The starting design is an antibody Fv modelled against a cold-shock DNA-binding domain protein from Alicyclobacillus.

Target: MQRGVICFVHPNGRQGVLRVRGGWDLPFDAADCAALGHVRPGDHVAFDVMQTPEGPVAYNLIRRR

Starting design: VH: QVQLVQSGAEVKKPGSSVKVSCKASGYTSTRYYINWVRQAPGQGLEYLGIINFLFLIANYNEKFKGRVTITADKSTSTAYMELSSLRSEDTAVYYCAREVLYEDPDAWGMDVWGQGTMVTVSS VL: DVVMTQSPLSLPVTLGQPASISCRSSQSLVDEDIPTTLYWFQQRPGQSPRRLIYQVSNRVSGVPDRFSGSGSGTDFTLKISRVEAEDVGVYYCMQDRLFLKTFGQGTKLEIK

Modelled complex:
Amino acid sequence: MQRGVICFVHPNGRQGVLRVRGGWDLPFDAADCAALGHVRPGDHVAFDVMQTPEGPVAYNLIRRR
Amino acid sequence: QVQLVQSGAEVKKPGSSVKVSCKASGYTSTRYYINWVRQAPGQGLEYLGIINFLFLIANYNEKFKGRVTITADKSTSTAYMELSSLRSEDTAVYYCAREVLYEDPDAWGMDVWGQGTMVTVSS
Amino acid sequence: DVVMTQSPLSLPVTLGQPASISCRSSQSLVDEDIPTTLYWFQQRPGQSPRRLIYQVSNRVSGVPDRFSGSGSGTDFTLKISRVEAEDVGVYYCMQDRLFLKTFGQGTKLEIK
Repeated sequence: MQRGVICFVHPNGRQGVLRVRGGWDLPFDAADCAALGHVRPGDHVAFDVMQTPEGPVAYNLIRRR
Repeated sequence: QVQLVQSGAEVKKPGSSVKVSCKASGYTSTRYYINWVRQAPGQGLEYLGIINFLFLIANYNEKFKGRVTITADKSTSTAYMELSSLRSEDTAVYYCAREVLYEDPDAWGMDVWGQGTMVTVSS
Repeated sequence: DVVMTQSPLSLPVTLGQPASISCRSSQSLVDEDIPTTLYWFQQRPGQSPRRLIYQVSNRVSGVPDRFSGSGSGTDFTLKISRVEAEDVGVYYCMQDRLFLKTFGQGTKLEIK
């Protein structure tokens, strides 16, 4: 799993943007992570990356702190 | 290749509002931000806020929250910044600047700035 | 808010000599999971700013190698090894923790 920090959270509480250790930002989708609950900007997460035709997406988010 | 073109200069009266546009060209992705920064004559750079083109969600410098509104239109690749209740101290050049969400960090940055829009607030 | 304090605010330099600009943050910019987002910008007279350095020490493509950035924690430095006439302008540091960007006051570099 990779590590990053939540930067933006969509009002639906399940999508947004996180920043990764490489210094770029990735959209995330937490729709399949019911245990995650509500993430907030500043939350530290672990995640996997899926390649899509529109680019990489972070998924399988786990809050670290 | 990537360019940000801003709307033209404006002269405004105190108490009115101004809306500045920033059109991005040469970039086809929606995976970017537009930042807004201003500079009063002879002064330094002051950050206003940012919008994410993917979700159209803005974040603001708290100093300007309540007076600044940042929006965007994906279909025209255009961001807007509106400042209300204008005062003479709002006289400044207003810049937009792109920031990329995803790409090789060695190849990009907030190195693409608009030409600036002079807003003059006077009675 | 993170306050960025630059020194000096005015920097007259003899052509061909080195220049050094300091930037200090009011709190540490270190994070265990993301890089330090400390940037340096140059603004030439009458122009829009341009980014010189990203993530403390990485030169943007096309920036001459006489420019270098360094630092960690709260203390950061931009150096110009040999100042040229085209380097005249105002230099800004900027931090970007969680999109709460703040600029230093600027350092005006002039050839004396």

All structures and binding effects here are computed predictions, and experiments might show otherwise. Numbering runs sequentially along each chain, and binder residues are labelled heavy or light.

The Fv lies across the target's β-strands. Heavy Tyr33, Phe55, Ile57 and Leu101 cover a patch around target Phe8, Val17 and Asp25, while heavy Arg31 reaches the target backbone at Glu54 and Pro56. In CDR-L1, light Asp31, Glu32 and Asp33 face target His44, Arg3, Arg64 and Arg65. From CDR-L3, light Asp96 pairs with target Arg19, and light Phe99 rests against target Cys7 and Phe8. This design is the current lead until another improves on it.

## Design 1: light I34Q

Following light I34Q, the binder is predicted to hold the target about as tightly as the current lead. Light Ile34 touches target Val5, Arg19 and Val20, whereas glutamine keeps only Val5. Neighbouring light Pro35 picks up target Arg19, which may offset the loss. The edit is not kept.

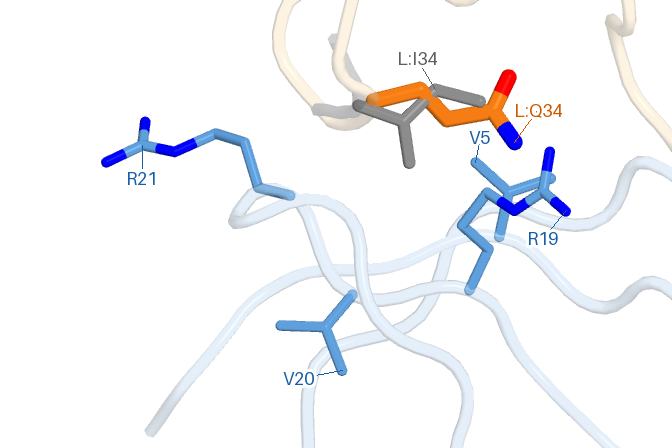
Light I34Q, with the old side chain in gray, the new one in orange, and target Val5, Arg19, Val20 and Arg21 in blue. Throughout, dashed lines are the polar contacts of just the one model drawn; some don't hold up in repeat predictions, and the text doesn't count them.

## Design 2: light D31S

The light D31S variant's predicted binding underperforms the current lead. Light Asp31 lies against target His44 and hydrogen bonds to it. The serine variant cannot be placed reliably, so its contacts are unknown, but a shorter, uncharged side chain plausibly makes a poorer partner for the histidine. Aspartate stays.

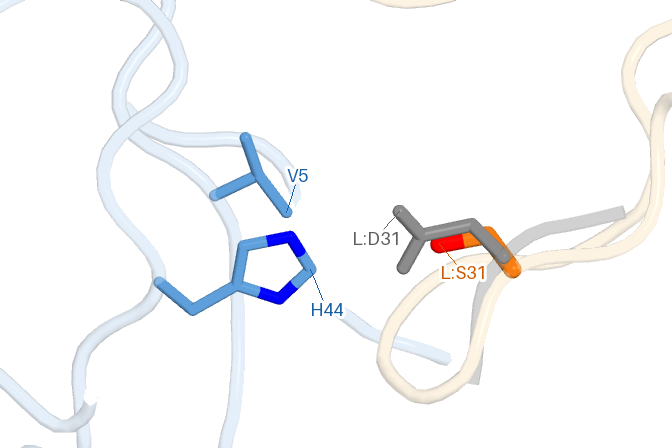
Light D31S beside target Val5 and His44.

## Design 3: heavy Y33F

With heavy Y33F in place, modelled binding is about the same as for the current lead. In CDR-H1, heavy Tyr33 contacts target Phe8 and hydrogen bonds to target Asp25. Phenylalanine lacks the hydroxyl and loses Asp25, but keeps Phe8 and adds target Val17. The hydrogen bond therefore seems to bring little net benefit. The lead is unchanged.

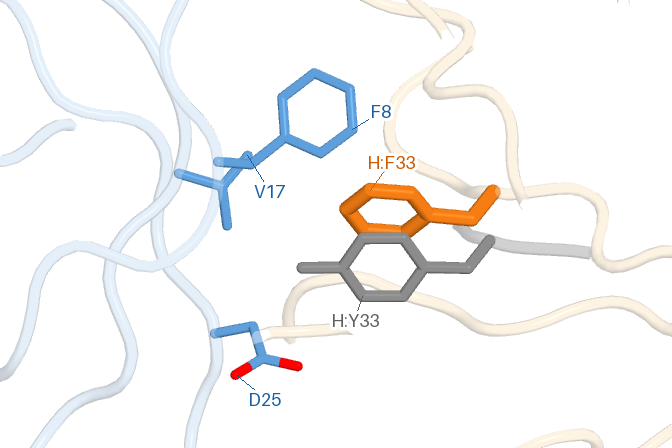
Heavy Y33F with target Phe8, Val17 and Asp25.

## Design 4: heavy L101M

Following heavy L101M, the binder is expected to bind more tightly than the current lead. Both residues sit against target Val17 and Asp25 from CDR-H3, and the backbone hydrogen bond to Asp25 disappears with methionine. A flexible, unbranched side chain may fit this surface more comfortably, though the contacts do not explain the gain. This design becomes the current lead.

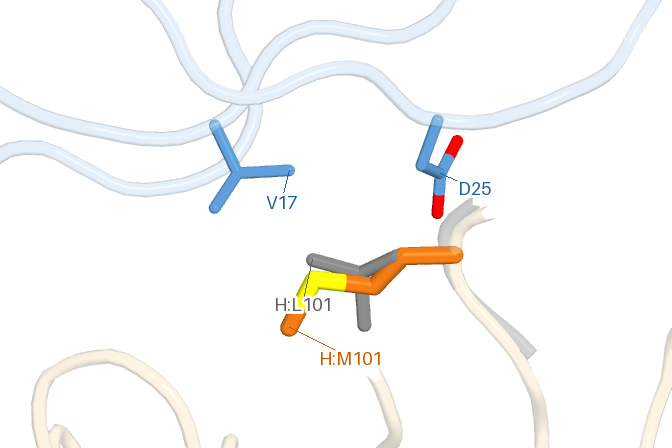
Heavy L101M next to target Val17 and Asp25.

## Design 5: heavy R31K

The heavy R31K variant's computed binding parallels the current lead. Heavy Arg31 leans on target Pro27, Gly55 and Pro56 and hydrogen bonds to the target backbone at Glu54 and Pro56. Lysine retains only the Glu54 bond. New contacts elsewhere, including heavy Tyr102 with target Pro56, may compensate. Arginine is retained.

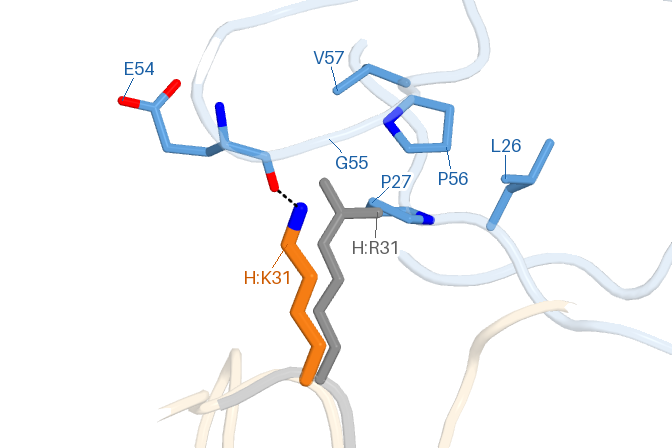
Heavy R31K near target Pro27, Glu54, Gly55 and Pro56.

## Design 6: heavy Y33V

With heavy Y33V in place, predicted binding is far weaker than for the current lead. Tyrosine spans target Phe8 and Asp25, while the valine variant has no dependable bound arrangement. Since phenylalanine is tolerated, the likely cost is the missing ring: valine is hydrophobic too, but short and branched. The edit is dropped.

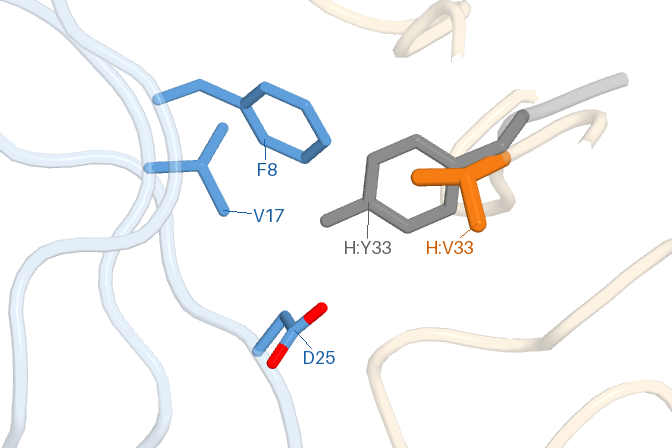
Heavy Y33V with target Phe8, Val17 and Asp25.

## Design 7: light D33Q

Following light D33Q, the binder is predicted to bind much less tightly than the current lead. In the lead, light Asp33 touches target Arg3 and His44 and forms salt bridges with target Arg21 and Arg64. How the variant sits is uncertain. Glutamine can hydrogen bond but carries no charge, which suggests that this arginine cluster needs an acidic partner. Aspartate stays.

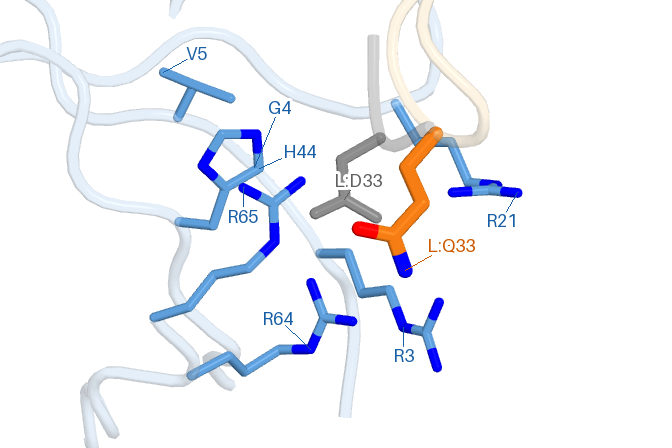
Light D33Q laid onto the earlier design's pose, among target Arg3, Arg21, His44, Arg64 and Arg65.

## Design 8: heavy Y33E

The heavy Y33E variant's modelled binding falls far below that of the current lead. Tyrosine's contacts with target Phe8 and Asp25 have no known replacement, because the variant cannot be positioned with confidence. Glutamate removes the ring and would bring a negative charge near Asp25, and either could contribute. The edit is set aside.

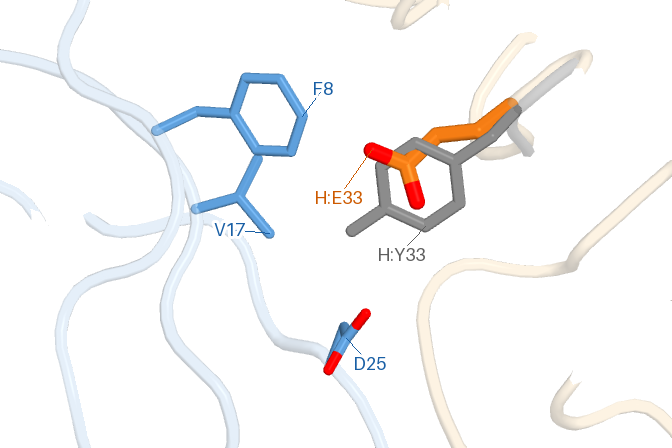
Heavy Y33E overlaid on the earlier design's pose, with target Phe8, Val17 and Asp25.

## Design 9: heavy Y33F

With heavy Y33F in place, now alongside heavy L101M, predicted binding is about the same as for the current lead. The bond to target Asp25 goes again, and the ring stays against target Phe8. Taken with valine and glutamate, this points to the aromatic ring as the feature that matters. The lead keeps tyrosine.

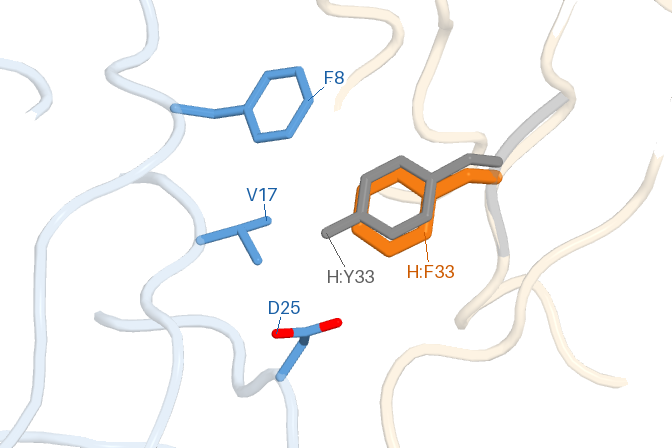
Heavy Y33F beside target Phe8, Val17 and Asp25.

## Design 10: light F99H

Following light F99H, the binder is expected to hold the target more tightly than the current lead. Light Phe99 rests against target Cys7, Phe8 and Arg19. Histidine preserves the Cys7 and Phe8 contacts and adds hydrogen bonds to target Arg19 and Asp25. A polar ring probably suits this boundary between hydrophobic and charged surface. The edit joins heavy L101M in the current lead.

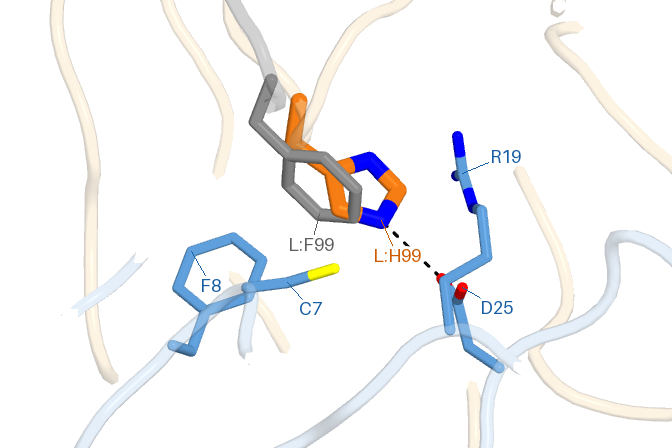
Light F99H among target Cys7, Phe8, Arg19 and Asp25.

## Design 11: heavy N52S

The heavy N52S variant's predicted binding matches the current lead. Heavy Asn52 in CDR-H2 only grazes target Phe8, and serine makes no consistent contact with the target. There seems to be little to lose here, and the edit is not carried forward.

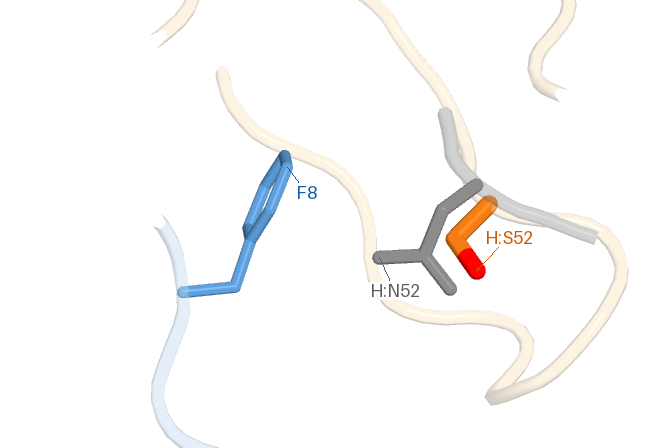
Heavy N52S near target Phe8.

## Design 12: light D96E

With light D96E in place, computed binding is about level with the current lead. Light Asp96 engages target Arg19 through a salt bridge and a backbone hydrogen bond, and the longer glutamate keeps just the salt bridge. Conserving the charge may be enough, although no neutral residue is tested here. The lead keeps aspartate.

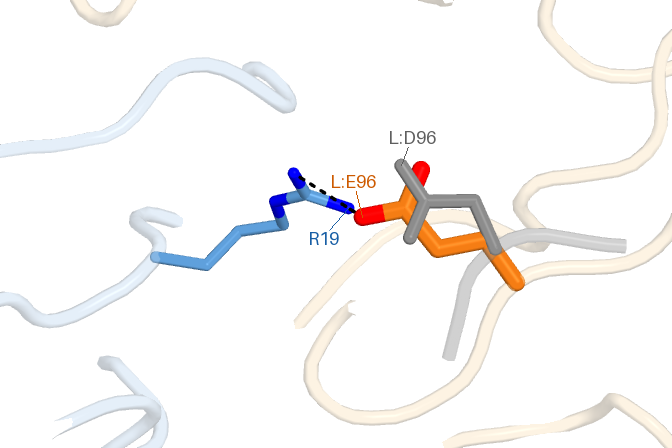
Light D96E beside target Arg19.

## Design 13: light L98Y

Following light L98Y, the binder is predicted to bind far less tightly than the current lead. Light Leu98 sits against target Val5, and the tyrosine variant yields no trustworthy placement. Its larger, rigid ring may not fit, but without new contacts that remains an inference. Leucine stays.

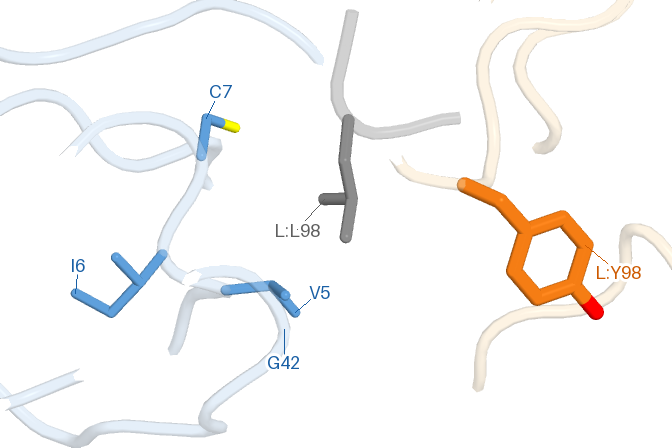
Light L98Y laid onto the earlier design's pose, with target Val5, Ile6, Cys7 and Gly42.

## Design 14: heavy Y102N

The heavy Y102N variant's modelled binding parallels the current lead. In this lead, heavy Tyr102 only brushes target Trp24 and Asp25, and asparagine does the same. A ring so loosely engaged appears dispensable. The lead is unchanged.

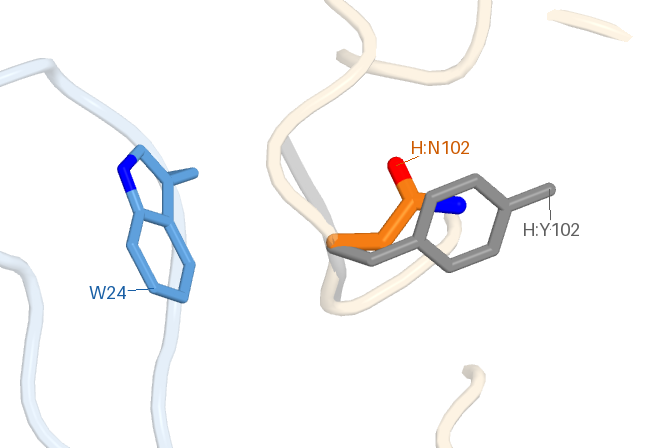
Heavy Y102N near target Trp24.

## Design 15: heavy F55G

With heavy F55G in place, predicted binding is weaker than for the current lead. Heavy Phe55 covers target His10, Gln15, Gly16 and Val17, while glycine makes only glancing contact with His10. Losing that cover is the likely cause, and glycine may also loosen CDR-H2. Phenylalanine stays.

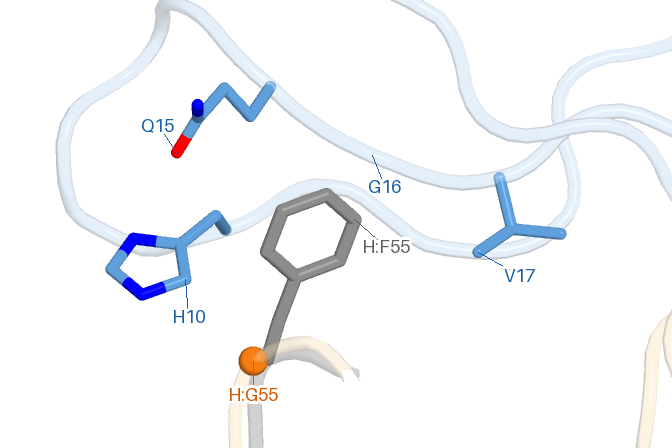
Heavy F55G with target His10, Gln15, Gly16 and Val17.

## What the target asks of a binder

The best design overall is heavy L101M + light F99H. Its predicted binding is far better than the starting design's, and its interface is modelled with moderate confidence.

Final design: VH: QVQLVQSGAEVKKPGSSVKVSCKASGYTSTRYYINWVRQAPGQGLEYLGIINFLFLIANYNEKFKGRVTITADKSTSTAYMELSSLRSEDTAVYYCAREVMYEDPDAWGMDVWGQGTMVTVSS VL: DVVMTQSPLSLPVTLGQPASISCRSSQSLVDEDIPTTLYWFQQRPGQSPRRLIYQVSNRVSGVPDRFSGSGSGTDFTLKISRVEAEDVGVYYCMQDRLHLKTFGQGTKLEIK

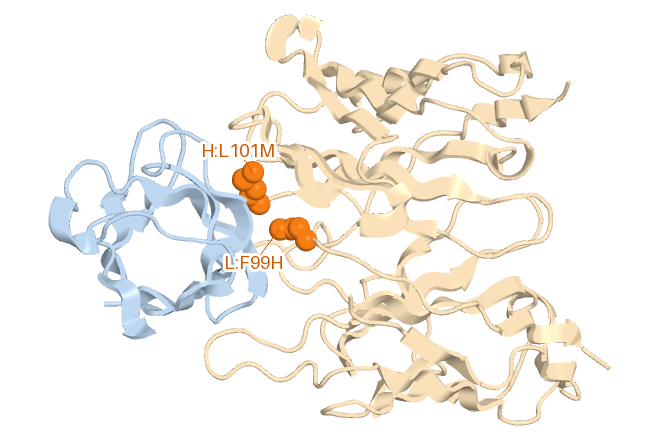
The final complex, with the target in pale blue, the binder in pale orange, and the side chains changed by heavy L101M + light F99H as orange spheres.

The predictions favor aromatic cover around target Phe8 and Val17, from tyrosine or phenylalanine at heavy 33 and phenylalanine at heavy 55, with methionine preferred to leucine at heavy 101. Where that patch meets target Arg19 and Asp25, they favor histidine at light 99, a ring that can also hydrogen bond. On the basic side, they favor aspartate at light 33 for the target's arginines and at light 31 for target His44, while either acidic residue serves at light 96.

They argue against removing the ring at heavy 33 or 55, replacing those CDR-L1 aspartates with neutral residues, or enlarging light Leu98 to tyrosine. Heavy 31, 52 and 102 and light 34 each tolerate the one substitution tried, so they appear to offer the most freedom.